Biochemist: The target is a DUF488 domain-containing protein from Cyanophyceae: MNKTSKDQYFILTFGYGNRVNYDTLLDYIKEFKIDFLIDVREKPRAWSRKWYGDQLEKFCHEQGIEYLSETTLGNVSGTSHWVSPDPKKAEQVLQDIAQKTQSKTVLLLCAEMDHHRCHRVEVAEKLQELIHLPIKHLE

The starting design is a 78-residue minibinder: VRVLFDFLFRGGSYEYKQNKIMDEFEEIFERYKRRGASPEARERLLNEIREILKRYFPGWSERDVRAFVEFLYEEYFQ

Co-folded model of the target and the binder:
């Protein structure tokens, strides 16, 4: 299977936190040659308009990467422990993502800057069971 | 404003808390957009934002509340 100049593929996680622009995300997109951005927010909106799903989708399109908003990969627990609004559908969505991301680098995006406080850690671990790529939590 | 963001996310209710507060803001933002940008409508909007923030964050100083009100206005109406 022929892949680009990348030596390694990753499951990446990223939280936009208090950022009001895309500068850091763009640096990571270039460094890791990210293929997919998966928005794992139950509702893709934010304090800053930059991080609304429609704005993020436009940005991803301009960078030539695919944006997917997967609200069933969101969290309704109110804590860092992941509870999906629809666990069975979330399982199917993860299977679909795993098929699409074979030999590709994917970034899981949510709001919290510190990944220890966010459900994206558990989502990444579930995806890793399916595609067996290393996980890296970006700051 | 960044200190206020850090404070907002301290309590471990990240997405859930943000969504609950954002539901209220989007309601008042939509009303403001329909009324047009008169000085009276703007003042009403700023007061409504202020009262929502004070309800969710009663420990915030008046200075911090005002700073966040101004931040939200800039983000949504500039």
């Amino acid at each position: 299977m022929n892949k680009t100049s990348k030596d390694q593929y990753f499951i990446l996680t990223f939280g936009y936190g208090n950022r009001v622009n895309y500068d850091t995300l763009l640096d990571y997109i270039k460094e890791f040659k990210i293929d997919f951005l998966i928005d794992v927010r139950e509702k893709p909106r934010a304090w800053s308009r930059k991080w609304y799903g429609d704005q993020l989708e436009k940005f991803c399109h301009e960078q030539g990467i695919e944006y997917l908003s997967e609200t069933t990969l969101g969290n309704v627990s109110g804590t860092s422990h992941w509870v999906s609004p629809d666990p069975k559908k979330a399982e199917q969505v993860l299977q679909d993502i795993a098929q699409k991301t074979q030999s590709k680098t994917v970034l899981l995006l949510c709001a919290e800057m510190d990944h220890h406080r966010c459900h994206r850690v558990e989502v990444a671990e579930k995806l890793q069971e399916l595609i067996h790529l290393p996980i890296k939590h970006l700051e | 404003v960044r200190v206020l963001f850090d404070f907002l996310f301290r309590g471990g209710s990240y997405e859930y808390k943000q969504n609950k507060i954002m539901d209220e803001f989007e309601e008042i933002f939509e009303r403001y957009k329909r009324r047009g940008a008169s000085p009276e409508a703007r003042e009403r909007l700023l007061n409504e934002i202020r009262e929502i923030l004070k309800r969710y964050f009663p420990g915030w100083s008046e200075r911090d509340v005002r700073a966040f009100v101004e931040f939200l206005y800039e983000e949504y109406f500039q």

Where do they meet?

Structural biologist: Mostly on target loops. The target's Trp47 lies against binder residues Phe5, Leu8, Phe9, Ile21, Met22, Phe25 and Phe68. Binder helix 2 forms salt bridges with target Lys43 and Arg45, while helix 4 reaches target Ser48, Arg49 and Tyr52. All structures and binding effects here are computed, not measured.

Biochemist: What happens in the first step, Y14W/F68V?

Structural biologist: It ranks about level with the start, which remains the running best. On binder helix 2, Tyr14 rests against target Glu112, whereas tryptophan meets target Ala111. On helix 4, valine still reaches target Trp47. Nearby contacts shift without a clear net effect.

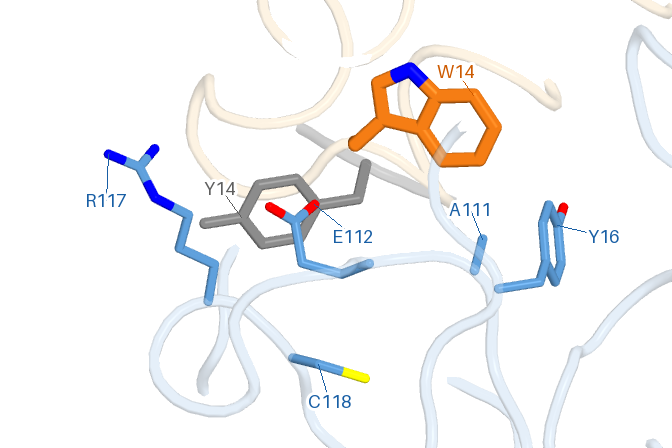
Y14W is shown with the old side chain in gray, the new one in orange and target residues, including Ala111 and Glu112, in blue. Here and below, any dashes link polar atoms that lie close in one sampled model; the discussion ignores those that don't recur across predictions.

Biochemist: And M22D?

Structural biologist: That swap is predicted to impair binding. Met22, on binder helix 2, lies against target Arg45 and Trp47, and the aspartate version cannot be placed reliably. A short, charged side chain probably makes a poor cover for the indole ring, even with an arginine nearby.

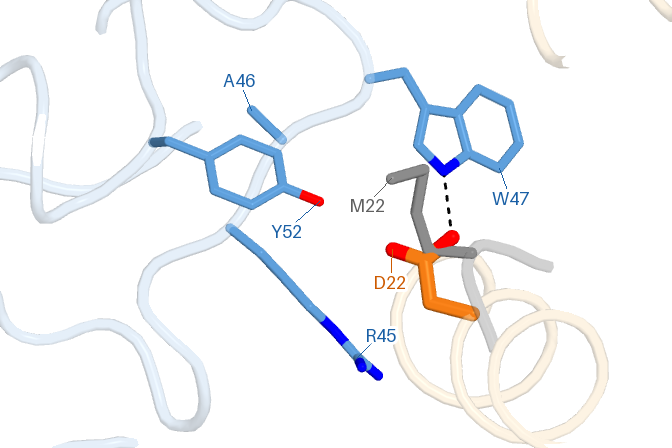
M22D is shown beside target Arg45, Ala46, Trp47 and Tyr52.

Biochemist: How does R10Q fare?

Structural biologist: Predicted binding is essentially unchanged, so it is not kept. Arg10, in a binder loop, hydrogen-bonds through its backbone to target Arg117. Glutamine makes no lasting contact, but the backbone of binder Gly12 takes up a bond to that arginine, which may compensate.

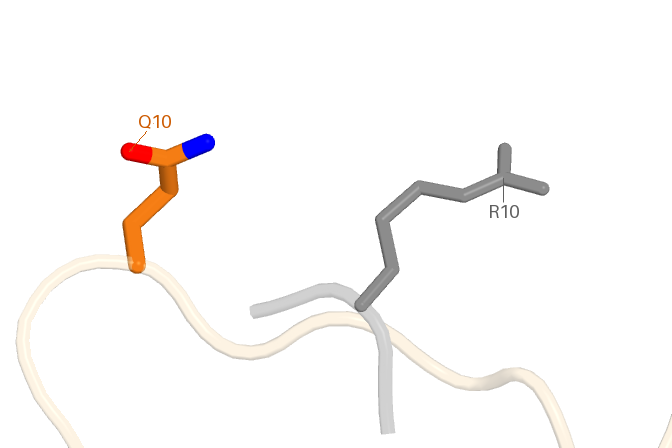
R10Q is shown with the old binder laid onto the new pose and no target residue close enough to draw.

Biochemist: What about Y14S/F71V?

Structural biologist: It ranks lower than the start. Binder Tyr14 leans on target Glu112, and Phe71 on helix 4 grazes target Trp47. With both rings gone, no dependable arrangement emerges. Lost aromatic surface may be the cause, but this step cannot separate the swaps.

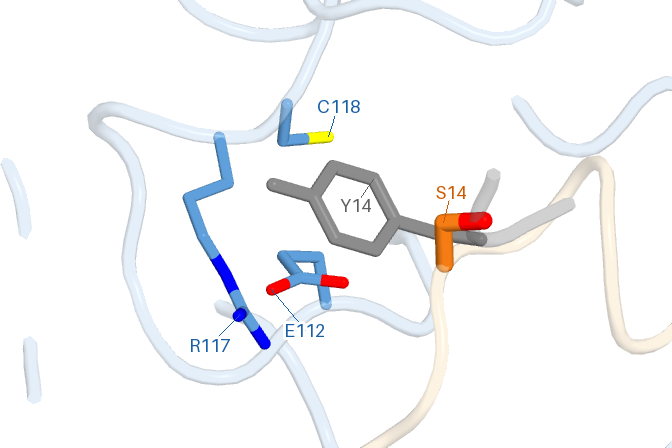
Y14S appears near target Glu112, Arg117 and Cys118.

Biochemist: And Y14F?

Structural biologist: The ranking hardly moves, and tyrosine stays. Phenylalanine keeps the contact with target Glu112 and also touches target Trp47, suggesting that the hydroxyl contributes little in this design.

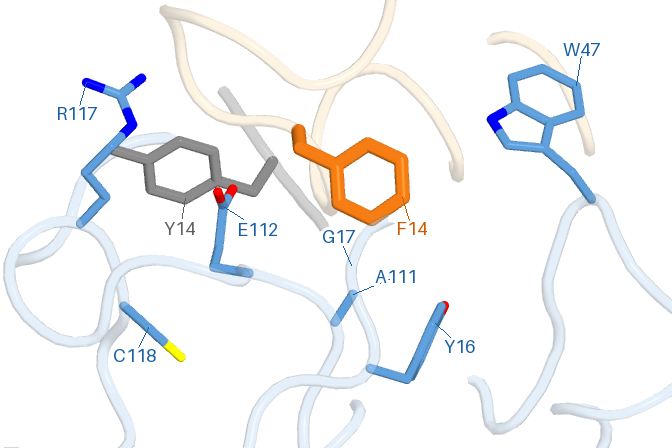
Y14F is drawn with target residues including Trp47 and Glu112.

Biochemist: What does V3E/M22L do?

Structural biologist: It is predicted to improve binding and becomes the running best. Binder position 3, on helix 1, has no persistent target contact before or after. Leu22 covers target Arg45 and Trp47 as methionine does, and being less flexible may help it. Yet some contacts disappear, including that of binder Phe5 with target Trp47. The contacts don't explain the gain, and neither swap can take sole credit.

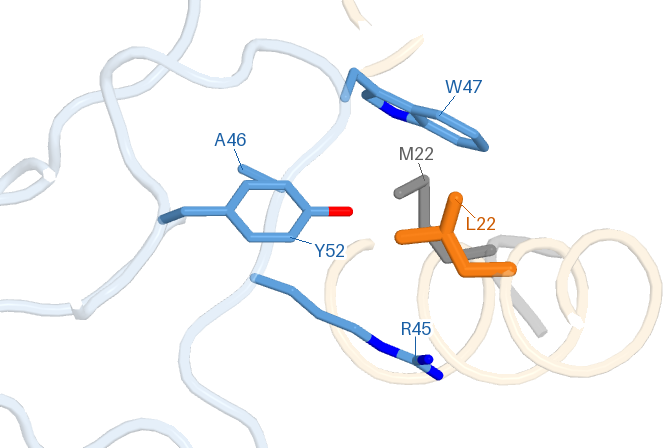
M22L is shown against target Arg45, Ala46, Trp47 and Tyr52.

Biochemist: How does Y76H do on that design?

Structural biologist: It ranks about the same and is set aside. Tyr76, on binder helix 4, hydrogen-bonds to the target's Tyr52 and Ala46 backbone. Histidine bonds to the target's Trp47 backbone instead and rests against its Arg49 and Tyr52, apparently an even trade here.

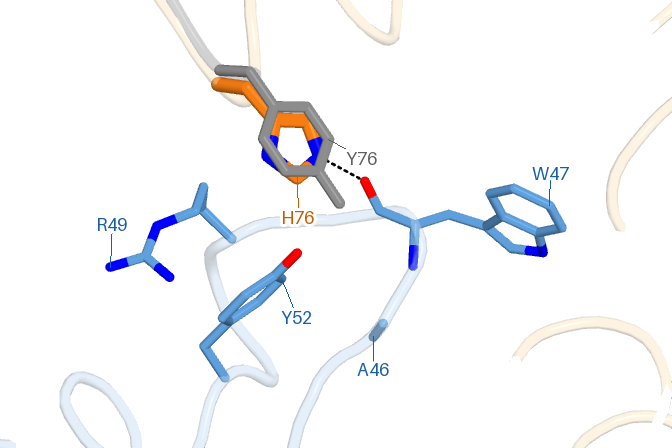
Y76H appears among target Ala46, Trp47, Arg49 and Tyr52.

Biochemist: And Y14D/E75D?

Structural biologist: Predicted binding holds steady, and neither swap carries forward. Binder position 14 goes from brushing target Glu112 to brushing target Gly78. On helix 4, Asp75 preserves glutamate's hydrogen bonds to the target's Ser48 and Arg49 backbone, so either acid seems able to reach.

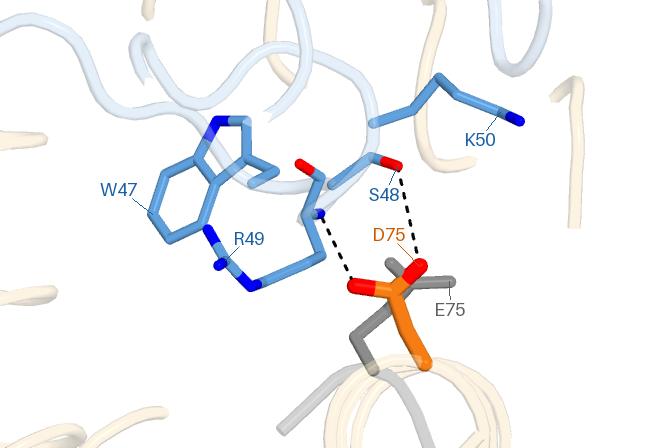
E75D is shown with target Trp47, Ser48, Arg49 and Lys50.

Biochemist: What about E15D?

Structural biologist: It ranks lower than the running best. Glu15, on binder helix 2, lies against target Arg41 and Ala111, while aspartate yields no trustworthy pose. The charge is the same, so the missing methylene probably costs reach or packing.

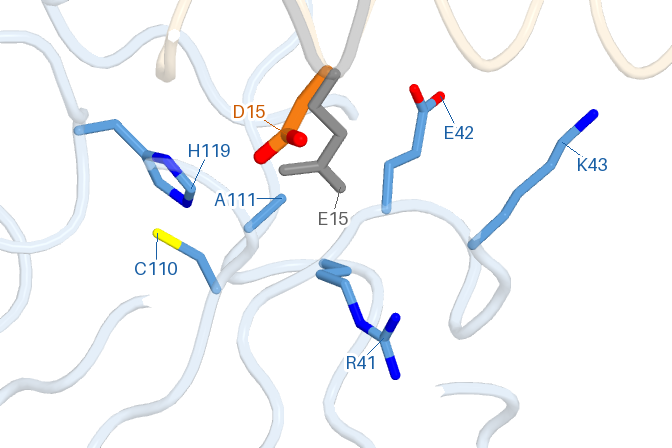
E15D is drawn near target Arg41, Glu42, Lys43 and Ala111.

Biochemist: And D6L/E15D?

Structural biologist: The pair is predicted to impair binding severely. Besides shortening binder Glu15, it removes the carboxylate of Asp6, a helix 1 residue that hydrogen-bonds to target Asn18. The placement is again uncertain. Since the drop exceeds that for E15D alone, D6L probably adds a penalty.

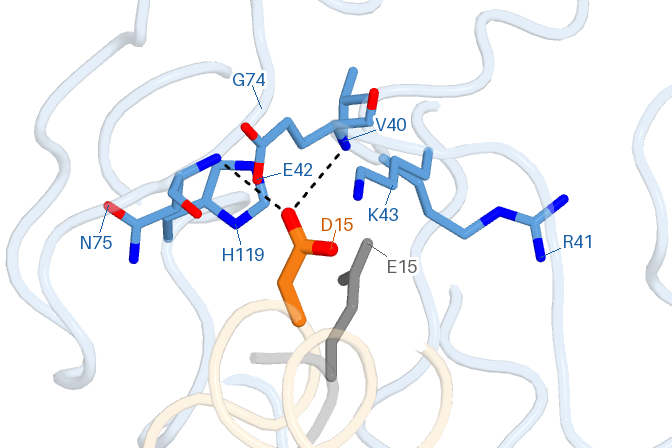
E15D is shown with target residues including Arg41, Glu42 and Lys43.

Biochemist: How does F25Y/L72F compare?

Structural biologist: It ranks lower. Binder Phe25 on helix 2 and Leu72 on helix 4 both just skim target Trp47, and the variant has no reliable pose. An added hydroxyl or a bulkier ring might disturb the hydrophobic surface there, but either swap could be responsible.

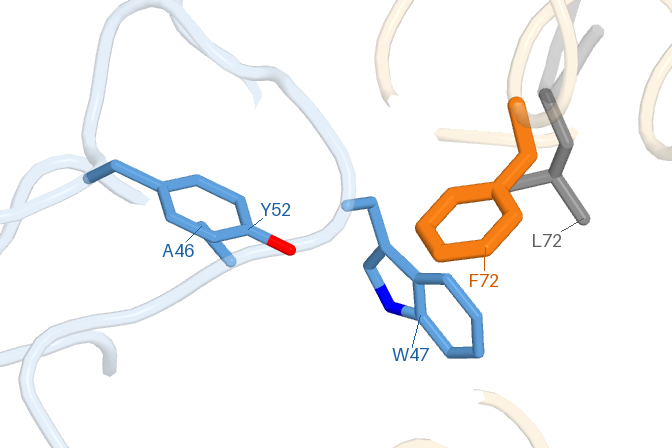
L72F appears beside target Ala46, Trp47 and Tyr52.

Biochemist: What happens with F68L?

Structural biologist: This ranks higher and becomes the running best. Binder Phe68 touches target Trp47, whereas leucine makes no consistent target contact. On helix 1, Leu4 now meets target Trp47, Phe5 meets target Asn18, and the Leu8 backbone bonds to target Arg117, although other contacts go, including binder Asp6's hydrogen bond. The benefit may be indirect, with leucine letting the helices settle differently. Valine brings no gain when paired with Y14W, so smaller size alone may not suffice.

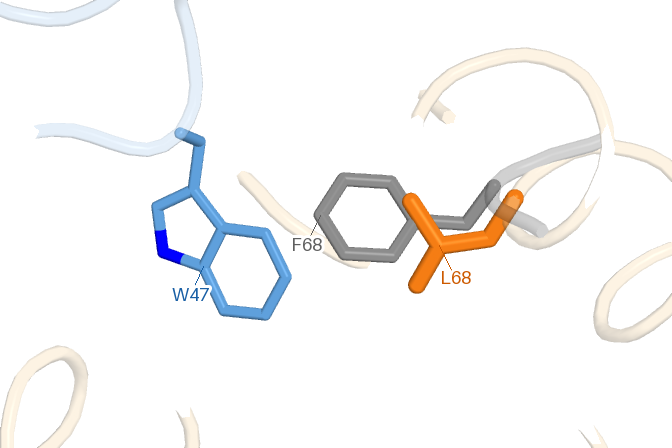
F68L is shown with target Trp47.

Biochemist: And Y76H on this running best?

Structural biologist: Here it is predicted to improve binding, and it is kept. Histidine again trades a hydrogen bond to the target's Ala46 backbone for one to its Trp47 backbone. This time it also retains the bond to target Tyr52, and binder Phe71 gains contact with target Trp47. That fuller fit may explain why the same swap fares differently with Leu68 present.

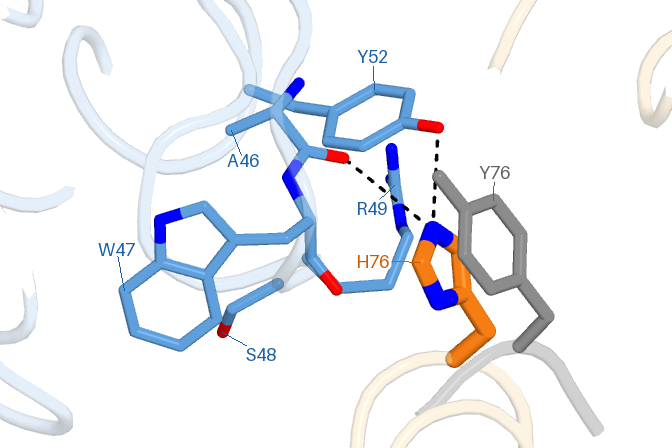
Y76H is drawn among target Ala46, Trp47, Arg49 and Tyr52.

Biochemist: What does F71E do?

Structural biologist: The design ranks lower. Glutamate gives up the ring's contact with target Trp47 and finds no stable partner, while binder Glu75 loses its hold on target Ser48. A charge probably suits this hydrophobic edge poorly.

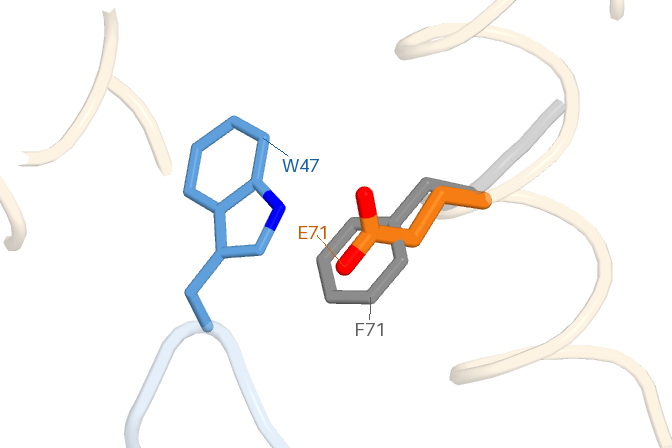
F71E is shown near target Trp47, with the old binder laid onto the new pose.

Biochemist: And Q18W/H76F?

Structural biologist: That ranks far lower. Gln18, on binder helix 2, hydrogen-bonds to the target backbone at Arg45 and Trp47, while tryptophan merely leans on Trp47. Binder Phe76 stays against target Arg49 and Tyr52 but cannot make histidine's hydrogen bonds. Bulk at 18, lost polarity at 76, or both could be to blame.

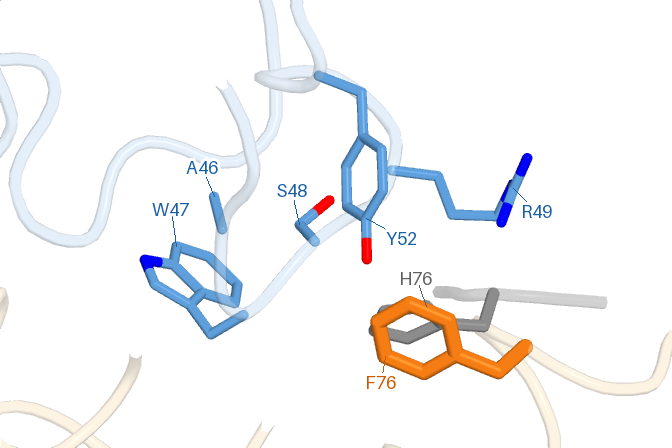
H76F appears with target residues including Trp47, Arg49 and Tyr52.

Biochemist: What about Q18S?

Structural biologist: It is predicted to improve binding and carries forward. Serine gives up glutamine's bonds to the target backbone, but hydrogen-bonds to target Trp47 itself and stays against it. Binder Phe71 moves from target Trp47 to target Val20. A small polar residue may leave the indole more room while still offering it a partner.

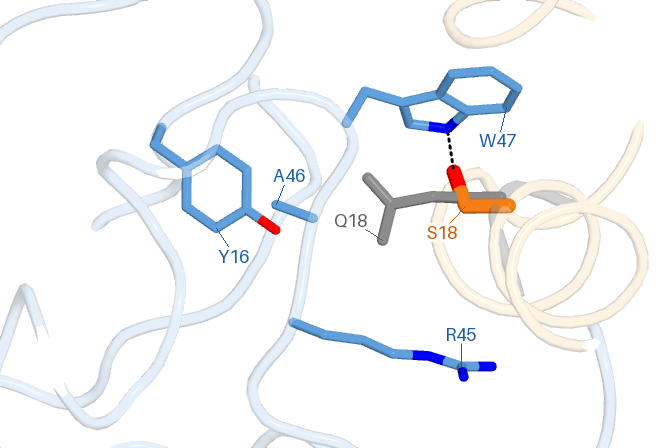
Q18S is shown beside target Tyr16, Arg45, Ala46 and Trp47.

Biochemist: Which design comes out best overall?

Structural biologist: The one carrying V3E/Q18S/M22L/F68L/Y76H, which ranks far higher than the start and has a confidently predicted interface. Its sequence is: VRELFDFLFRGGSYEYKSNKILDEFEEIFERYKRRGASPEARERLLNEIREILKRYFPGWSERDVRALVEFLYEEHFQ

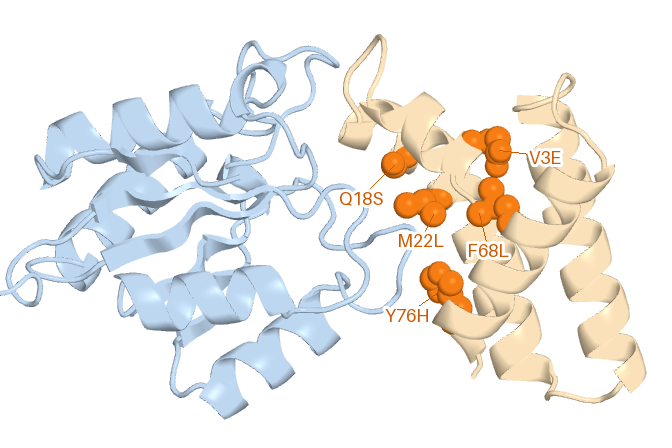
The whole final complex is shown with the target in pale blue, the binder in pale orange and the side chains that differ from the start as orange spheres.

Biochemist: So what does this target want from a binder?

Structural biologist: The predictions favor a hydrophobic cradle for target Trp47, built from binder Leu4, Leu8, Ile21, Leu22, Phe25, Leu53 and Leu72, with small, polar Ser18 alongside and leucine at 68. Around it they favor polar partners: binder Glu15 reaching target Arg41, binder Asp23 and Glu26 pairing with target Arg45, an acid at 75 for target Ser48 and, with Leu68 present, histidine at 76 for the target's Trp47 backbone and Tyr52. Binder position 14 appears fairly tolerant.

They disfavor an acid at binder position 22 or 71 and a shorter acid at 15. Q18W/H76F, F25Y/L72F and Y14S/F71V also look best avoided, though those verdicts apply only to the pairs.